Side-chain variants of a minibinder against an archaeal zinc-binding protein

The site on this archaeal zinc-binding protein poses a mixed chemical problem. Nonpolar proline, leucine, valine and methionine side chains lie near charged residues and loops with exposed backbone groups, so a binder must cover a greasy surface while giving partners to any polar groups it takes out of water.

Target sequence: MTKKVVVLPCSGVGKVYGTISREAAYKAVEELEPEKTSITCLPLLVMGDENAEKMVQGSPCIVINGCPSACATLATKKAGGNIVQIIDVTKMLKENRDLKPNQMAIRELDPKGKKLAEIIAEKISQEVDRILDSDKEGGG

Starting minibinder, 72 residues: NHRVEVRKLKDSGNIRERQVRIPINFSAREQDATLQDVALQALEELGDLDGHLEIKFKKDGNYLAATIKAIQ

This is the structural model for those sequences.
Amino acid sequence: MTKKVVVLPCSGVGKVYGTISREAAYKAVEELEPEKTSITCLPLLVMGDENAEKMVQGSPCIVINGCPSACATLATKKAGGNIVQIIDVTKMLKENRDLKPNQMAIRELDPKGKKLAEIIAEKISQEVDRILDSDKEGGG
Amino acid sequence: NHRVEVRKLKDSGNIRERQVRIPINFSAREQDATLQDVALQALEELGDLDGHLEIKFKKDGNYLAATIKAIQ
């Protein structure tokens, strides 16, 4: 069975930072690392869905938090997931201040939001490779 | 086959409350897009896209059930 990294974005529905986290996760899972990653939505995990819980318990997890409440981190820990990396959208924004969103409630990201999501997706991809390479170095 | 179901739970002067039931076999992207559409439509009906959202999730058999409350 091939090891994968589970990617868990923020579930902040209708809000720009939640949307950025989800779009970054989708790009990482669907485009950059489709054979090395899997994703479930945070609401399924919060409601105790058995398949979502098995997924996070069976694999290393990267969480992407969209706000200081860290809901993705808390939900993943409660489900018994092994969080090996946490990415904070607002910290990434501080490092890319020209990409600050103009609106907080959005249906679709504007070009600045899309670019930030791409940057975060590339960081997710780098962390996936690092995590899986570290697993190969582990003694058995 | 399963499909998305949306119900109106409450409309008042400053509240729009909806229940959405989304099949759990939808992809994460499809589930998120559905939740986003219902939430933003509720805010649009209030006339306040900067309004407050409260969202609660429940397991409902083969569905993710979400109660979405938009408050002006």

The binder meets the site with its helix, a nearby loop and its third and fourth strands. All structures and effects on binding described here come from computational prediction, not measurement. Each mutant carries one change in the binder and is compared with the parent, the best design up to that point.

1. Changing arginine 29 to phenylalanine lowers predicted affinity, and the starting design remains the parent. From the binder helix, the arginine forms salt bridges with target Glu23 and Glu30 and rests against Tyr26. The mutant cannot be placed reliably on the target, so its contacts are unknown, but loss of charge pairing is a plausible cause.

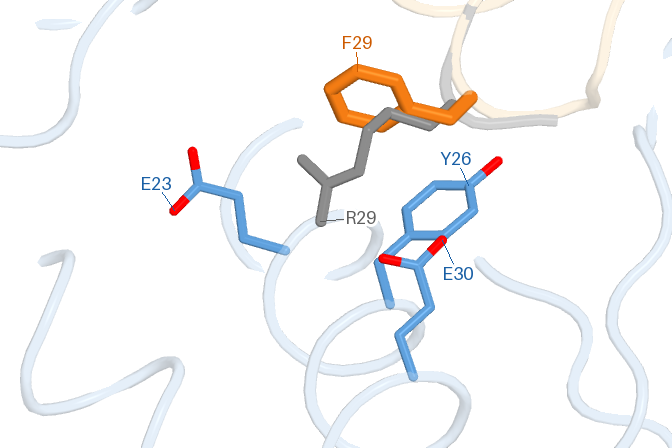
Arginine 29 (gray) to phenylalanine (orange), with target Glu23, Tyr26 and Glu30 in blue. The close-ups each come from a single predicted structure, whose polar contacts are dashed; the text goes by what most predictions agree on, which may be fewer bonds.

2. The glutamine 31 to isoleucine mutant is predicted to bind much more tightly and becomes the parent. At this helix position, glutamine touches only target Cys41, whereas isoleucine also reaches Pro43 and Leu44. A branched hydrocarbon probably suits this nonpolar patch better than an amide, which is costly to strip of water. Elsewhere, binder Asp32 gains a hydrogen bond to target Ser11, and binder Ile55 loses contact with target Val13.

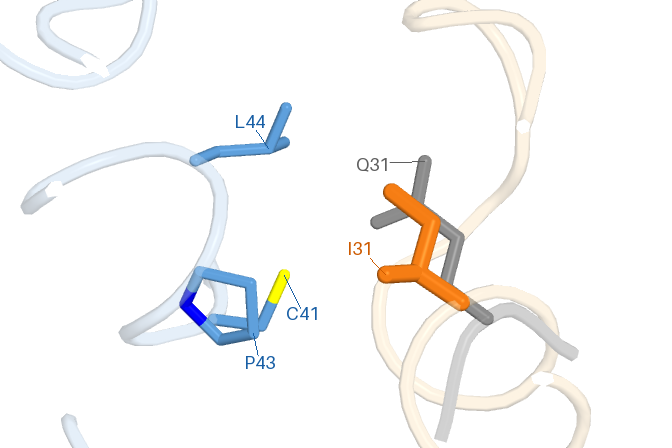
Glutamine 31 to isoleucine, with target Cys41, Pro43 and Leu44.

3. With phenylalanine 57 to tyrosine, predicted affinity is higher, and the change is carried forward. Either ring, projecting from the third strand, lies against target Pro43, Val46 and Met47. Target Val13 regains contact with binder Ile55 and loses it with binder Gln36. No hydrogen bond to the target appears for the added hydroxyl, so the contacts do not clearly explain the gain.

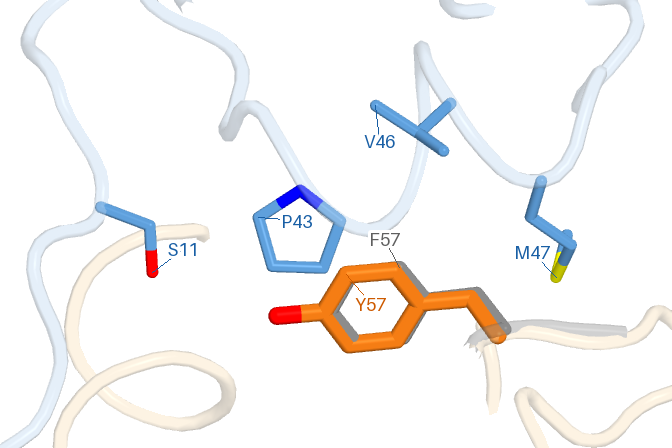
Phenylalanine 57 to tyrosine, with target Ser11, Pro43, Val46 and Met47.

4. Changing tyrosine 57 to leucine gives a much lower predicted affinity, so tyrosine stays. Leucine still meets target Pro43 and Val46 but not Met47, suggesting that it covers this surface less well than a broad ring. The backbone hydrogen bond from binder Gly51 to target Lys15 also disappears, as does the contact of binder Ile55 with target Val13.

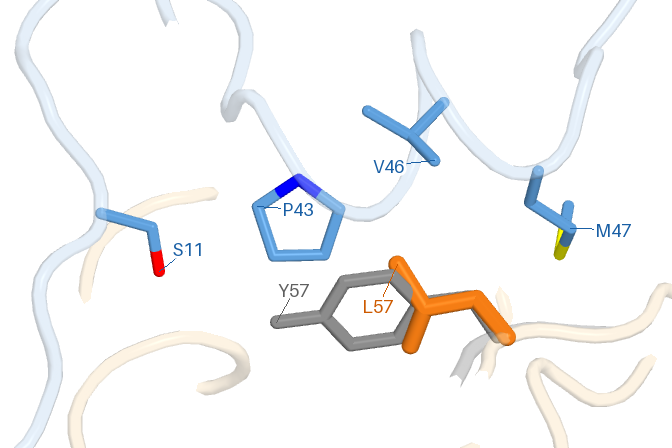
Tyrosine 57 to leucine, with target Ser11, Pro43, Val46 and Met47.

5. The lysine 59 to phenylalanine mutant is predicted to bind much more weakly and is set aside. Lysine, on the third strand, leans on target Met47, while the ring also reaches Leu44 and Asp49. Binder Leu40 picks up target Ile106, but binder Tyr57 loses target Val46, and binder Leu64 loses target Pro43 and Met47. The ring may win its contacts by disturbing neighbours that were already well seated.

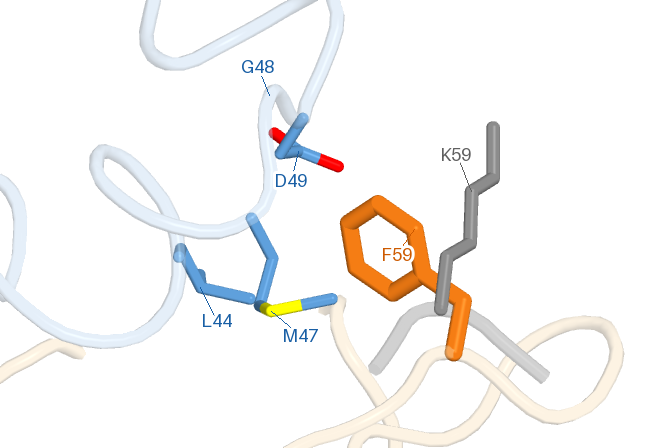
Lysine 59 to phenylalanine, with target Leu44, Met47, Gly48 and Asp49.

6. For alanine 28 to tryptophan, predicted affinity is far lower, and the parent is retained. This helix alanine sits against target Ile39, Thr40 and Cys41, and tryptophan adds Pro9 and Tyr26. Binder Asp32 gains a salt bridge to target Arg22, while binder Gln36 loses its hydrogen bond to the backbone of target Gly14. The bulky indole possibly alters how the helix sits, at a cost that the added contacts cannot repay.

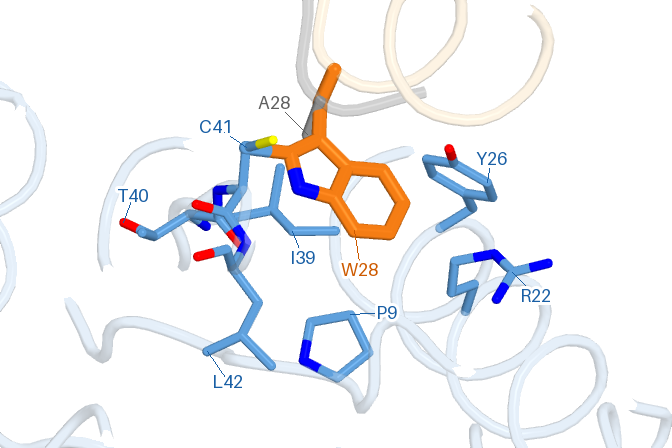
Alanine 28 to tryptophan, with target residues including Pro9, Tyr26, Ile39, Thr40 and Cys41.

7. Changing leucine 64 to isoleucine yields a mutant predicted to bind more weakly, so leucine is kept. From the fourth strand, leucine touches target Pro43, Leu44 and Met47. Its isomer misses Pro43, and binder Ile55 parts from target Val13. Because the two side chains are alike in size and greasiness, the likely cause is shape: isoleucine branches closer to the backbone.

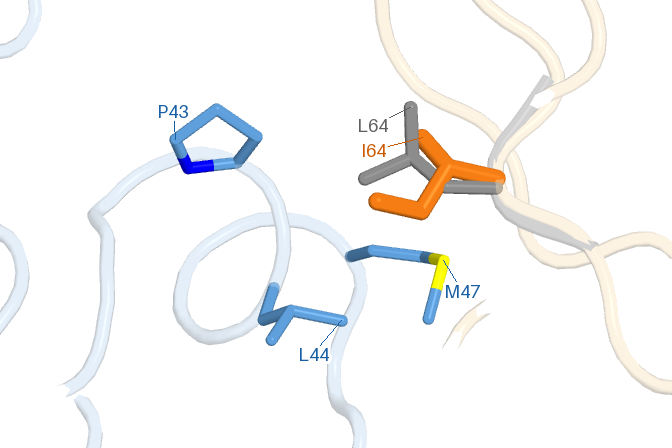
Leucine 64 to isoleucine, with target Pro43, Leu44 and Met47.

8. The aspartate 32 to asparagine mutant is predicted to bind more tightly and takes over as parent. This helix residue keeps its hydrogen bond to target Ser11 and its contact with Arg22, and now touches Pro43 too. A neutral amide may be easier than a carboxylate to bury beside the nonpolar patch. Meanwhile, target Val13 exchanges binder Ile55 for binder Gln36, and binder Ala28 loses target Thr40.

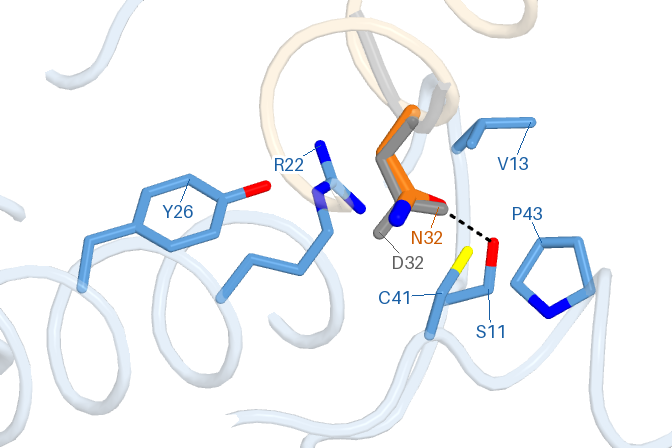
Aspartate 32 to asparagine, with target residues including Ser11, Arg22 and Pro43.

9. With tyrosine 57 to methionine, predicted affinity is lower, and the change is dropped. Methionine retains target Pro43 and Met47 but gives up Val46. Like leucine at this strand position, it covers only part of the surface that phenylalanine and tyrosine span, which points to a preference for an aromatic ring.

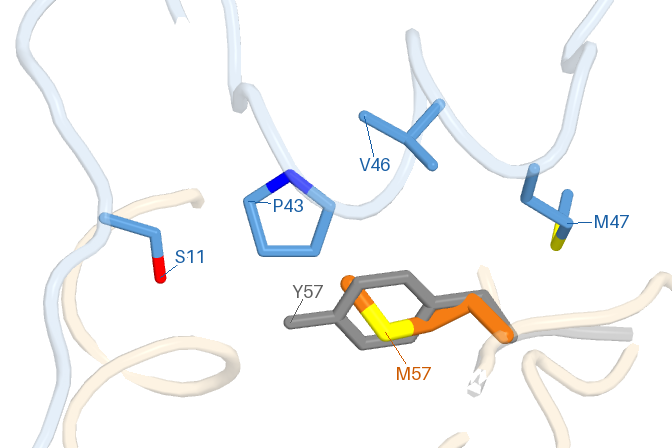
Tyrosine 57 to methionine, with target Ser11, Pro43, Val46 and Met47.

10. Changing tyrosine 63 to isoleucine leaves predicted affinity essentially unchanged, and the parent stands. Either residue on the fourth strand only grazes target Met47, although the mutant loses the contact between binder Ala28 and target Ile39. Adjacent side chains in a strand point opposite ways, which may explain why binder position 63 tolerates isoleucine better than position 64 does.

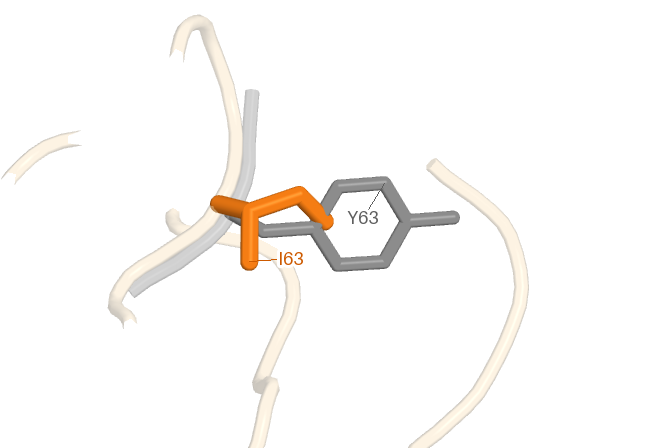
Tyrosine 63 to isoleucine, with no target residue near enough to be drawn.

11. The leucine 40 to methionine mutant is predicted to bind about as tightly as the parent and is not adopted. From the helix, leucine contacts target Gly14 and Arg107, and methionine extends to Ile106 as well. The added packing may be offset by the cost of ordering a more flexible chain.

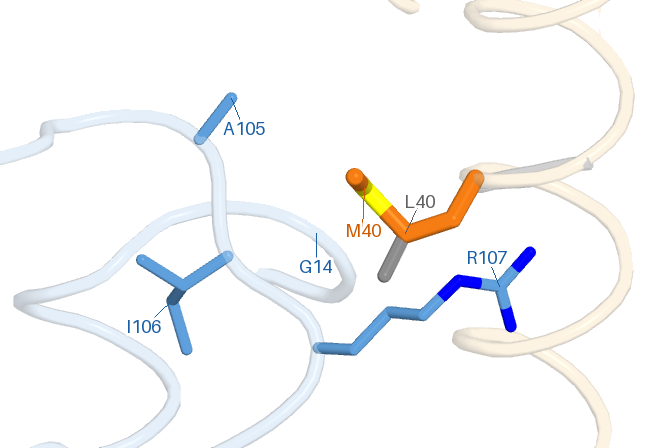
Leucine 40 to methionine, with target Gly14, Ala105, Ile106 and Arg107.

12. For isoleucine 31 to leucine, predicted affinity is lower, so isoleucine remains. Both touch target Cys41, Pro43 and Leu44, and the differences appear among their helix neighbours. Binder Ala28 loses target Cys41 and binder Asn32 loses target Pro43, although binder Arg29 gains a salt bridge to target Glu23. Isoleucine's shape seems to let this stretch of helix settle more snugly.

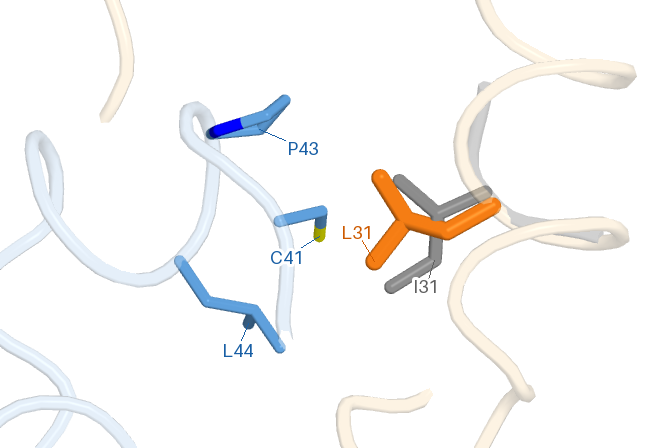
Isoleucine 31 to leucine, with target Cys41, Pro43 and Leu44.

13. Changing glutamine 36 to lysine makes little difference to predicted affinity, and glutamine is retained. This helix glutamine touches target Val13 and Gly14 and hydrogen-bonds to Arg22 and the backbones of Gly14 and Arg107. Lysine lies against target Val13 and Arg107 and bonds to Thr19 and the backbones of Ile106 and Arg107. One polar network apparently substitutes for the other, while packing elsewhere along the helix shows both gains and losses.

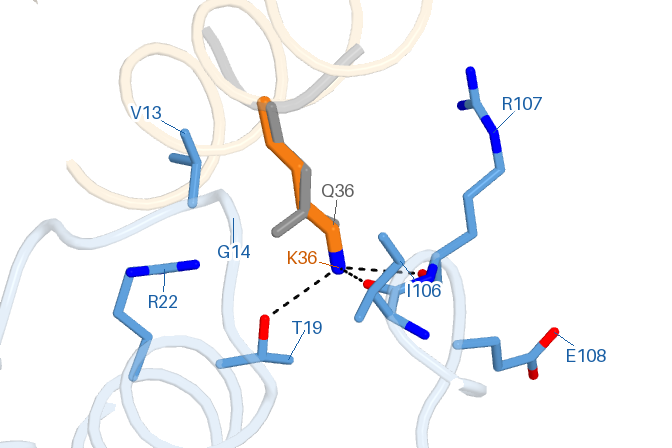
Glutamine 36 to lysine, with target residues including Val13, Gly14, Thr19, Arg22, Ile106 and Arg107.

14. The alanine 39 to tyrosine mutant is predicted to bind more weakly and is not taken forward. Alanine, in the helix, scarcely reaches target Val13, whereas tyrosine rests on Val13 and Gly14, and binder Leu40 gains target Ile106. However, binder Ile31 and Asn32 both lose target Pro43. Making room for the ring may compromise packing farther along the helix.

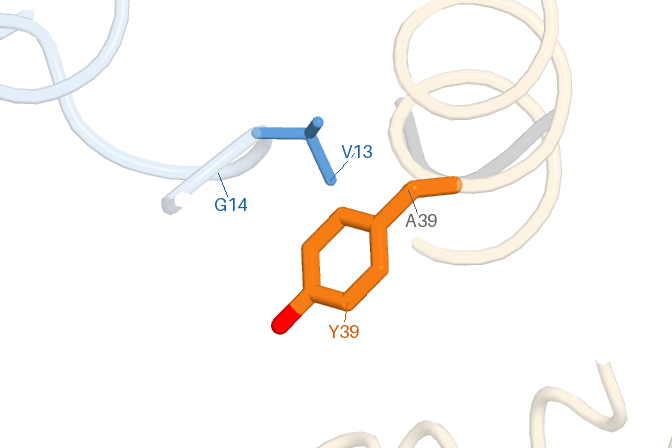
Alanine 39 to tyrosine, with target Val13 and Gly14.

15. With isoleucine 31 to arginine, predicted affinity is much lower, and the parent is kept. Arginine holds on to target Leu44 but loses Cys41 and Pro43. Binder Asn32 loses both its hydrogen bond to target Ser11 and its contact with Pro43, and binder Ala28 leaves target Cys41. A salt bridge gained between binder Arg29 and target Glu23 does not compensate. A long, charged side chain appears poorly matched to this nonpolar patch.

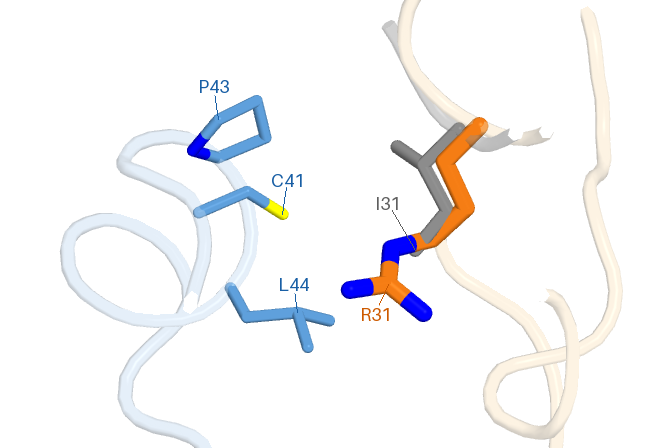
Isoleucine 31 to arginine, with target Cys41, Pro43 and Leu44.

16. Changing isoleucine 55 to glutamate produces a mutant predicted to bind far more weakly, so isoleucine stays. On the third strand, isoleucine only brushes target Val13, and glutamate makes no consistent target contact. Yet the binder shifts on the target: its Ala28 loses target Cys41, and its Ile31 and Asn32 lose target Pro43. The effect is probably indirect, perhaps because the charge disturbs the binder's own packing.

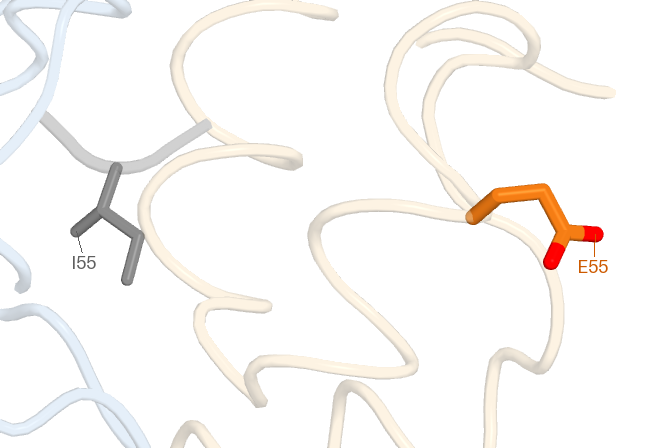
Isoleucine 55 to glutamate, with the parent superimposed on the mutant's pose and no target residue near enough to be drawn.

17. For isoleucine 24 to phenylalanine, predicted affinity is much lower, and the change is discarded. This loop isoleucine nestles against target Leu44 and Met47, whereas phenylalanine only skims these residues and Asp49. Binder Ala28 also loses target Ile39, and binder Asn32 loses target Pro43. The larger, flat ring apparently cannot fit where the branched chain does.

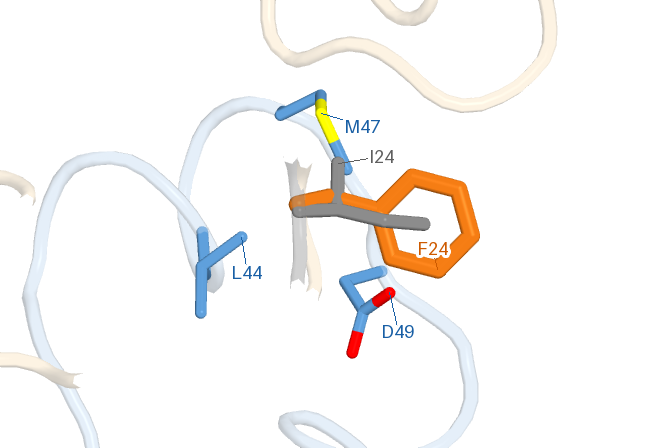
Isoleucine 24 to phenylalanine, with target Leu44, Met47 and Asp49.

The best design of the series is mutant 8, which combines glutamine 31 to isoleucine, phenylalanine 57 to tyrosine and aspartate 32 to asparagine. It is predicted to bind much more tightly than the starting design, and its interface is modelled with confidence.

Final sequence: NHRVEVRKLKDSGNIRERQVRIPINFSAREINATLQDVALQALEELGDLDGHLEIKYKKDGNYLAATIKAIQ

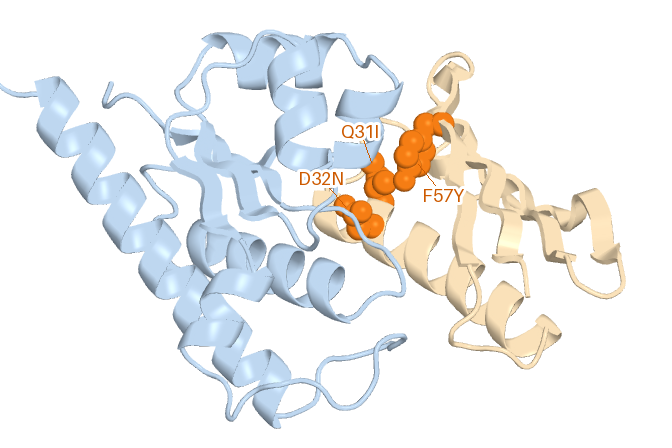
The whole final complex, with the target in pale blue, the binder in pale orange and the side chains that differ from the start as orange spheres.

Against this target, the predictions favor closely fitted nonpolar cover for the patch formed by target Cys41, Pro43, Leu44, Val46 and Met47. On the binder, that means isoleucine at 24 and 31, leucine at 64 and an aromatic ring, preferably tyrosine, at 57. Shape matters enough that exchanging leucine and isoleucine at 31 or 64 lowers predicted affinity.

Around that patch, they favor polar partners: binder Arg29 for target Glu30, neutral binder Asn32 for target Ser11, and glutamine or lysine at binder position 36 for the target's loop backbones. Binder position 40 accepts leucine or methionine, and position 63 tyrosine or isoleucine. Binder Leu35 contacts target Val13 and Pro43, and binder Glu44 pairs with target Arg107, but neither is varied here.

The predictions argue against bulky rings at binder positions 24, 28, 29, 39 and 59, and against arginine at 31 or glutamate at 55. A side chain that touches more of the target can still lower predicted affinity, so each change is best judged together with what its neighbours lose.